A nanobody against a bacterial DUF3836 domain-containing protein

The starting design was a nanobody of 118 residues, modelled lying across the strands of a bacterial DUF3836 domain-containing protein and reaching an adjoining helix and loops. Every structure and outcome described here was computed, and none was measured.

Target sequence: MKMKRLWLLILLALMMPVLVNAEETMIIYDQFQFPSAFYGGQQISKSYYIKESLTRVDRNNPNLLQVKTYRKVTVGGGIVEYRDTFQINCETQKYTIVRHWDTGFGEDTGLMVDGKWSTVSDYDDMVVLKKLICPKH

Starting design: EVQLVESGGGLVQAGGSLRLSCAASGSVKESLQQRWYRQAPGKQRELVASILYQRINKYVDSVKGRFTISRDNAENTLYLQMNSLKPEDTAVYYCWDMDIGPNLQDYWGQGTQVTVSS

Predicted starting complex, target first:
């Protein structure tokens, strides 16, 4: 009797952490819409970052961050979804993409380490994301 | 006002090469993603290749290793280099561009015919 109760509690404890994963909190960082008579509806983009994914790439560098994002775009003939993992250097104001998925291909790229960085100011959504996640003075 | 214009299609024998161009007339403010699609007679339009944030190139399995997507930002032109062409590559090829700038708009070209003879 006592041994069965102990084993049941151990099994429940082991299963509960697997069944109850941490929730992803999606924070909107960019959203806009534009009605189009050409497409017959609204063209809408919503961009989110996942709060729990925000971390330092190197614990000793508070200016080199990594974050997962989600974007849903509704235009013309459909919906396109994007899931990306960005690294942002808050000091140099550069970013890179280390993982990508979209509905067009449906396959995750895996970890990409090509060493190429792009300028944050090339895209308004990246400027907003940097302002939200980077340390302030 | 933006128009996309494809060029470089034509008739080529199997094993040959073609380079498609897609030039934008007008100003695309913030191109998030550009793609090539193709549509063979009697088939639905299918994705071929894409470039995201001007950095991430992806291809469908049937063209991997044979096709290369690229972009010339100075000329605002998207390219598709097609090598080792096969008869099953015969289709009308379309370019597509998603502008996430202030007016949020996707643009389609009118297409260019590629015909690969055996």
């Amino acid at each position: 009797m006592k041994m069965k109760r102990l084993w049941l509690l151990i099994l429940l404890a082991l299963m509960m952490p697997v069944l109850v994963n941490a929730e992803e909190t999606m924070i909107i960082y960019d959203q806009f819409q534009f009605p189009s008579a050409f497409y017959g509806g609204q063209q809408i983009s919503k961009s989110y970052y996942i709060k729990e994914s925000l971390t330092r790439v190197d614990r000793n560098n508070p200016n080199l961050l990594q974050v997962k994002t989600y974007r849903k775009v509704t235009v013309g003939g459909g919906i396109v979804e994007y899931r990306d993992t960005f690294q942002i250097n808050c000091e140099t104001q550069k970013y890179t993409i280390v993982r990508h998925w979209d509905t067009g291909f449906g396959e995750d790229t895996g970890l990409m380490v090509d060493g190429k960085w792009s300028t944050v100011s090339d895209y308004d959504d990246m400027v907003v994301l940097k302002k939200l996640i980077c340390p302030k003075h | 006002e933006v128009q996309l214009v494809e060029s470089g299609g034509g008739l080529v024998q199997a094993g040959g090469s073609l380079r498609l161009s897609c030039a934008a007339s007008g100003s695309v403010k913030e191109s998030l993603q550009q793609r090539w699609y193709r549509q063979a007679p009697g088939k639905q339009r299918e994705l071929v290749a894409s470039i995201l944030y001007q950095r991430i190139n992806k291809y469908v399995d049937s063209v991997k290793g044979r096709f290369t997507i690229s972009r010339d930002n100075a000329e605002n032109t998207l390219y598709l280099q097609m090598n080792s062409l096969k008869p099953e590559d015969t289709a009308v090829y379309y370019c597509w561009d998603m502008d996430i700038g202030p007016n949020l708009q996707d643009y389609w070209g009118q297409g260019t015919q590629v015909t690969v003879s055996s």

Residues are numbered sequentially along each chain, without an antibody numbering scheme. Of the binder's three recognition loops, CDR1 met target Y82, Y123 and D124, CDR2 covered the area around target I97, H100 and K116, and CDR3 rested on target F32, V73 and V75. The binder's framework touched the target loop carrying F105. Each mutant was made from, and compared with, the best design so far, called the reference.

The first edit was N to T at position 103 in CDR3, where the asparagine had no lasting contact with the target. It was predicted to be neutral and was not kept. The threonine only grazed target F34, and binder Y53 gained a hydrogen bond to target R71, but neither difference appeared to matter much.

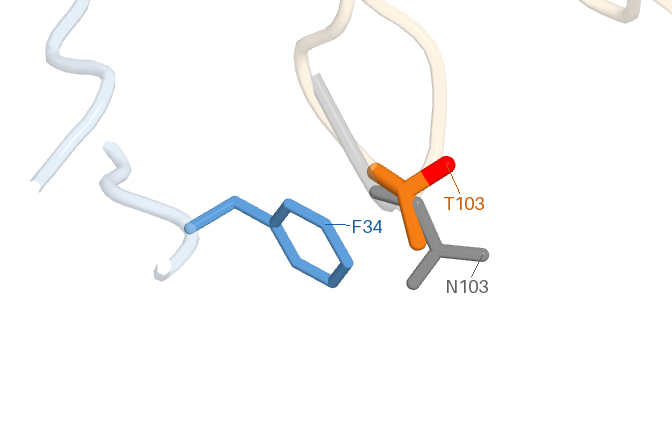
N to T at position 103 near target F34, with the old side chain gray, the new one orange and the target blue. Here and below, any dashes link polar atoms that lie close in one sampled model; the description keeps to bonds found in a majority of the models.

In CDR2, R to G at position 55 removed a side chain that formed a salt bridge with target D114, lay against K116 and hydrogen-bonded to its backbone. The result was a large predicted loss. The mutant could not be placed reliably, so the cause was uncertain, but glycine probably left this surface uncovered and made the loop more flexible.

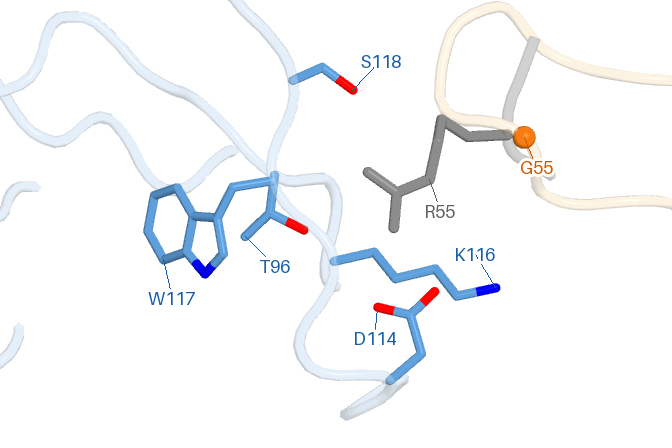
R to G at position 55, laid onto the reference pose, with target T96, D114, K116, W117 and S118.

The edit L to D at position 52 replaced a leucine resting on target Y82 and H100. It was predicted to weaken binding, and no dependable arrangement of the complex emerged. A carboxylate beside these rings would probably pay for shedding water, and might also be repelled by target D84.

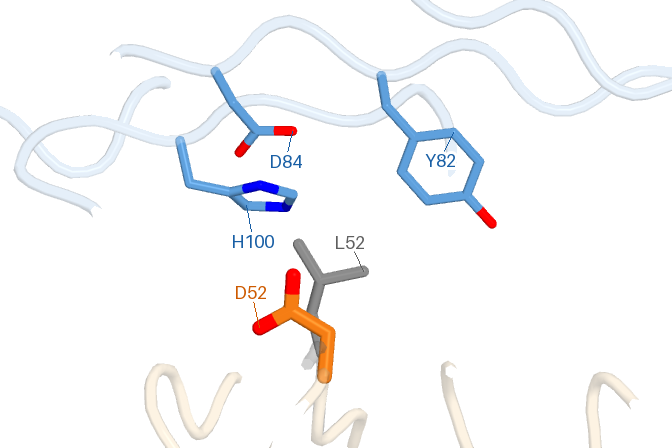
L to D at position 52, laid onto the reference pose, with target Y82, D84 and H100.

Y to V at position 107 altered a CDR3 residue with no persistent target contact. The calculation disfavored it and left the binding geometry unresolved. Direct contacts did not explain this loss, although the tyrosine may have supported the shape of the loop.

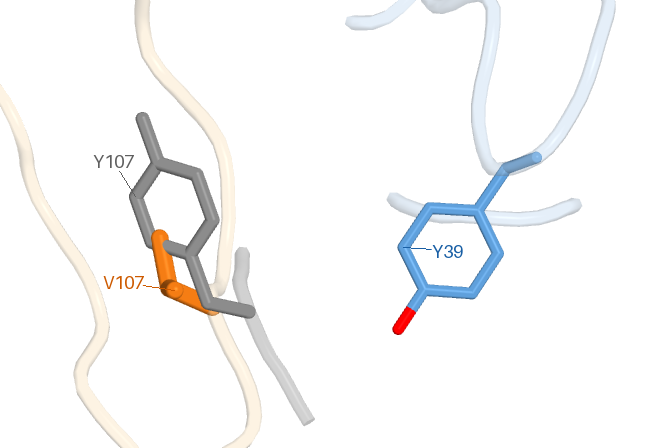
Y to V at position 107, with target Y39.

E to D at position 30 shortened a CDR1 glutamate that lay against target Y123 and D124 and hydrogen-bonded to the D124 backbone, despite the neighboring negative charge. The modelled interaction got weaker, and the binder's placement became uncertain. Aspartate plausibly kept the repulsion while losing the reach needed for the hydrogen bond.

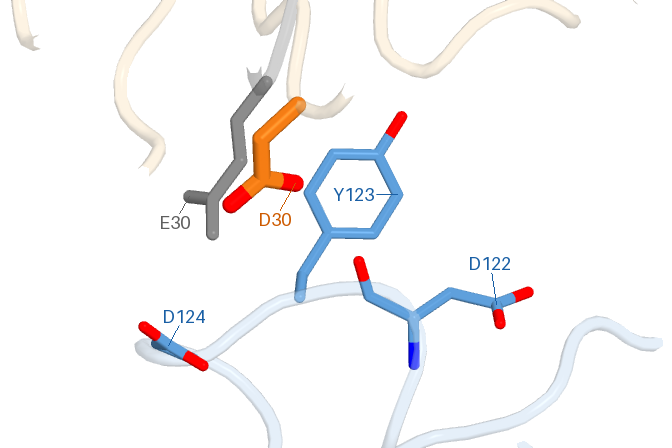
E to D at position 30, with target D122, Y123 and D124.

I to L at position 56 exchanged one isomer for another at a CDR2 site touching target I97, H100 and M112. This was predicted to be beneficial, and the mutant became the reference. Leucine retained I97 and H100 and met L111 in place of M112, while binder N103 settled against target F34. Since size and polarity hardly changed, the gain probably came from shape, leucine branching one carbon farther from the backbone.

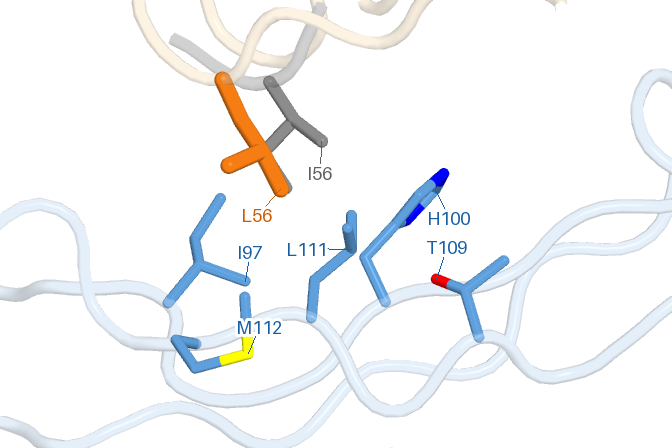
I to L at position 56, with target I97, H100, T109, L111 and M112.

With L56 in place, E to D at position 30 was tried again, the glutamate still contacting target Y123 and D124 as before. This time the predicted loss was large. The mutant had no trustworthy bound orientation, and insufficient reach remained a likely explanation.

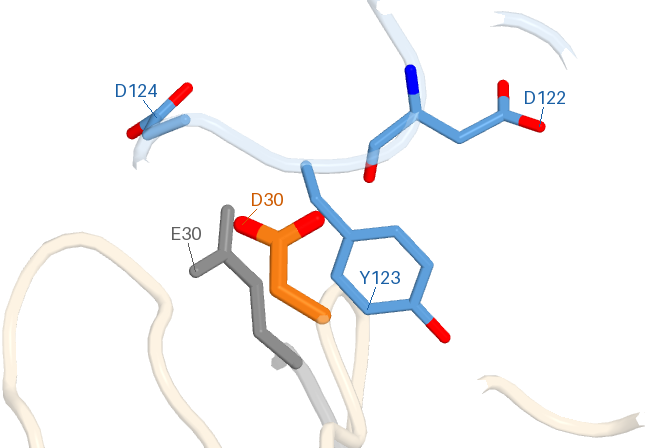
E to D at position 30 in the L56 design, with target D122, Y123 and D124.

L to E at position 104 changed a CDR3 leucine that, in the reference, sat among target F32, Q43, I44, S45 and V73. The modelled interaction became much weaker. Of those partners glutamate kept only F32. Binder N103 also left target F34, and binder D106 lost its hydrogen bond to target Y39. New contacts elsewhere, with target R71, F38 and V113, evidently did not compensate. The site seemed to need a nonpolar side chain that could be buried cheaply.

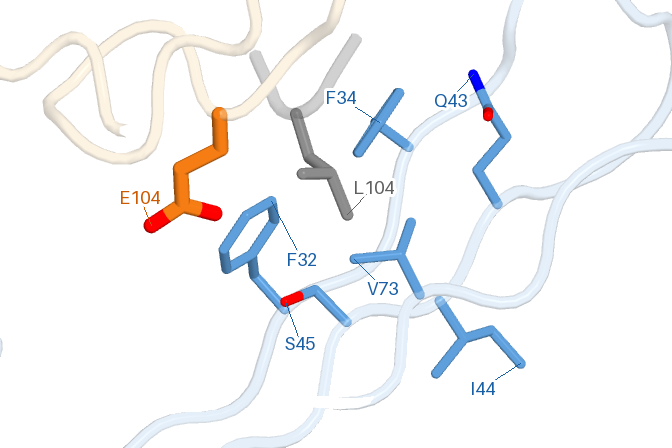
L to E at position 104, with target F32, F34, Q43, I44, S45 and V73.

R to I at position 55 replaced the arginine, which by then hydrogen-bonded to target T96 and S118 as well as engaging D114 and K116. The edit was predicted to strengthen binding and joined L56 in a new reference. Isoleucine lay against target Y95, T96, I97 and K116. Binder Y53 gained close contact with target Y95 and D125, and binder I100 with target F32. Compact nonpolar packing apparently outweighed the salt bridge and hydrogen bonds, which suggested that the glycine mutant had suffered from missing bulk or rigidity more than from missing charge.

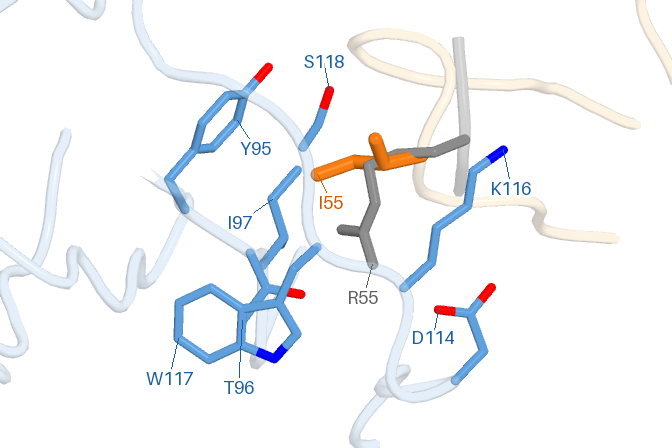
R to I at position 55, with target Y95, T96, I97, D114, K116, W117 and S118.

I to Y at position 55 then put an aromatic ring where isoleucine had met target Y95, T96, I97 and K116. It was strongly disfavored by the calculation. Tyrosine touched I97 and K116 and hydrogen-bonded to their backbones, but gave up Y95 and T96. Binder L52 also lost its packing against target I97, as did binder Y53 against target Y95 and D125. The ring was probably too large to let its neighbors sit closely.

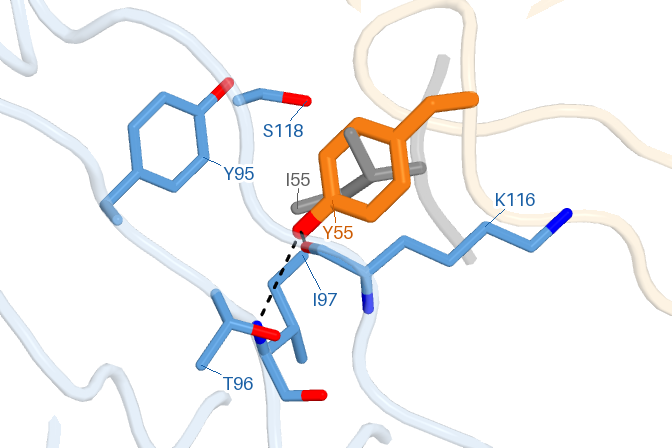
I to Y at position 55, with target Y95, T96, I97, K116 and S118.

E to D at position 30 was also made in the design carrying I55 and L56, where the glutamate still lay on target Y123 and D124 and bonded to the D124 backbone. A large predicted loss followed. Aspartate remained near the like charge of D124 but had neither the packing nor the hydrogen bond, supporting the argument from length. CDR3 also lost contacts with target F34, Q43 and V75.

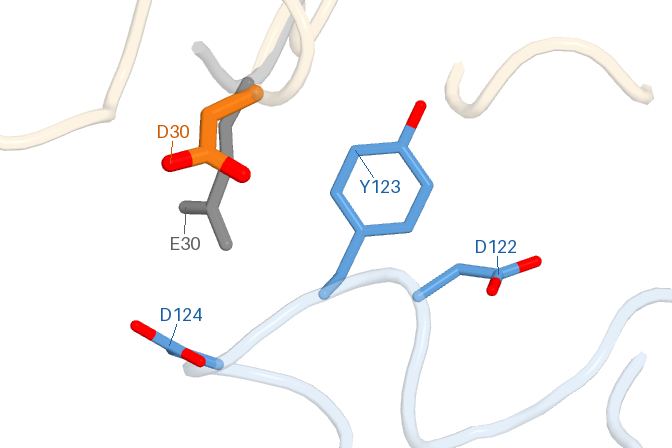
E to D at position 30 in the I55 and L56 design, with target D122, Y123 and D124.

I to Y at position 100 enlarged a CDR3 residue that leaned on target F32. This was predicted to be highly deleterious. No reliable model of the bound mutant was obtained, so crowding by the larger, more polar ring was only a possible cause.

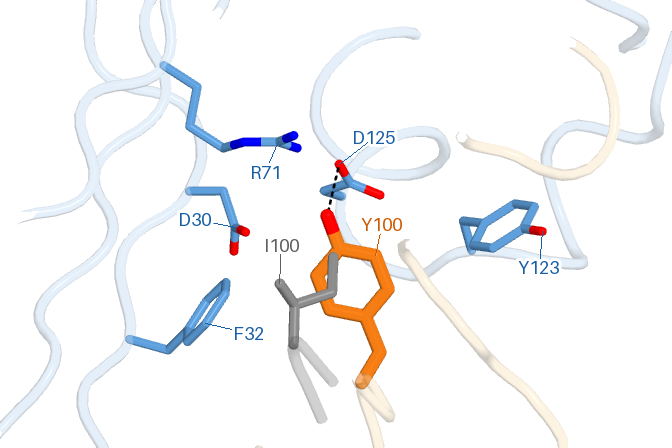
I to Y at position 100, with target D30, F32, R71, Y123 and D125.

L to F at position 56 replaced the leucine lying on target I97 and H100. The modelled interaction weakened. Phenylalanine kept both partners, while binder I55 gained target S118 and binder L104 lost target V75. The local contacts offered no clear explanation, though the rigid ring may have fitted less well than leucine.

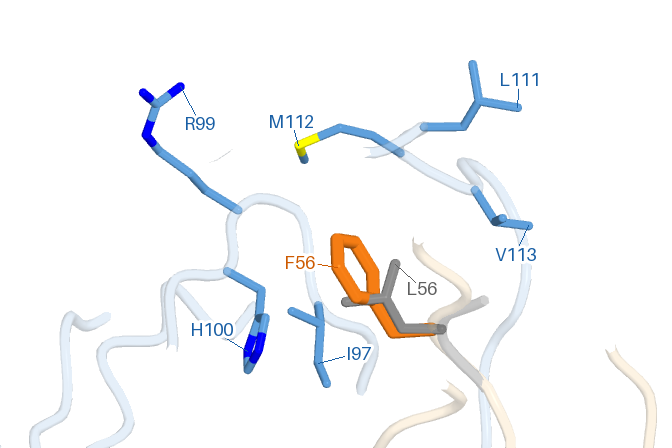
L to F at position 56, with target I97, R99, H100, L111, M112 and V113.

L to I at position 56 exchanged that same leucine on target I97 and H100 for the original residue. It was predicted to weaken binding greatly. Isoleucine touched target I97, H100 and M112, and binder I55 and K58 gained target S118 and D108, respectively, but binder L52 lost target I97. Branching next to the backbone may have disturbed the neighboring packing. Leucine was thus preferred with either arginine or isoleucine at position 55.

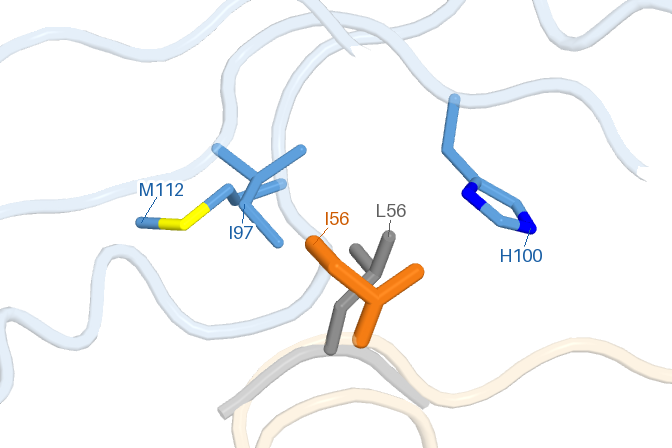
L to I at position 56, with target I97, H100 and M112.

R to H at position 35 changed a CDR1 arginine that formed a salt bridge with target D102. The predicted loss was large. Histidine made no stable contact with the target, and the binder shifted. Its E30 left target Y123 and the D124 backbone for D122, and its Y37 met target F38 and Y39. Shorter and mostly uncharged, histidine probably could not maintain an ion pair that had helped orient the binder.

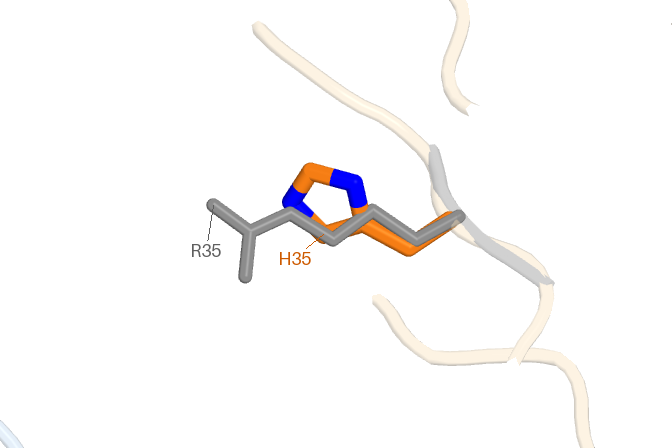
R to H at position 35, with the old binder laid onto the new pose and no target residue near enough to draw.

The best design overall carried I to L at position 56 and R to I at position 55. It showed a large predicted gain over the start, with moderate confidence in the modelled interface.

Final design: EVQLVESGGGLVQAGGSLRLSCAASGSVKESLQQRWYRQAPGKQRELVASILYQILNKYVDSVKGRFTISRDNAENTLYLQMNSLKPEDTAVYYCWDMDIGPNLQDYWGQGTQVTVSS

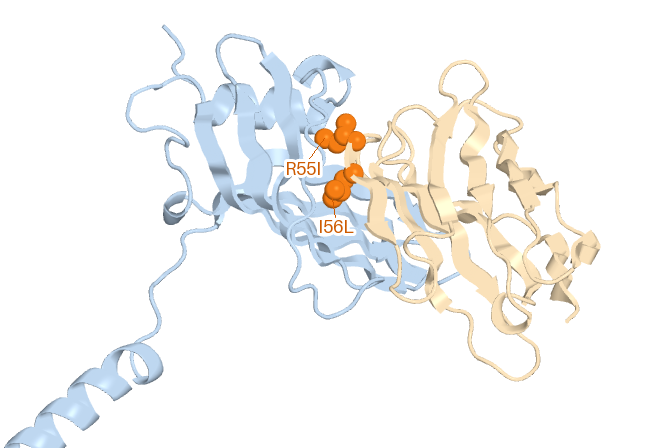
The whole final complex, with the target pale blue, the binder pale orange and the edited side chains I55 and L56 as orange spheres.

For this target, the predictions favored a closely fitted, largely nonpolar CDR2, with binder L52, Y53, I55 and L56 gathered around target I97 and extending to Y82, Y95 and H100. Among the residues tried, isoleucine suited position 55 and leucine position 56. In CDR3 they favored aliphatic side chains at positions 100 and 104, against target F32 and its surroundings. In CDR1 they favored long charged side chains, glutamate at 30 to reach the target D124 backbone and arginine at 35 to pair with target D102. They argued against acidic residues at 52 and 104, aromatic rings in place of the aliphatic residues at 55, 56 and 100, glycine at 55, and shorter side chains at 30 and 35. They also favored keeping binder Y107 over valine, even though it had no persistent contact with the target.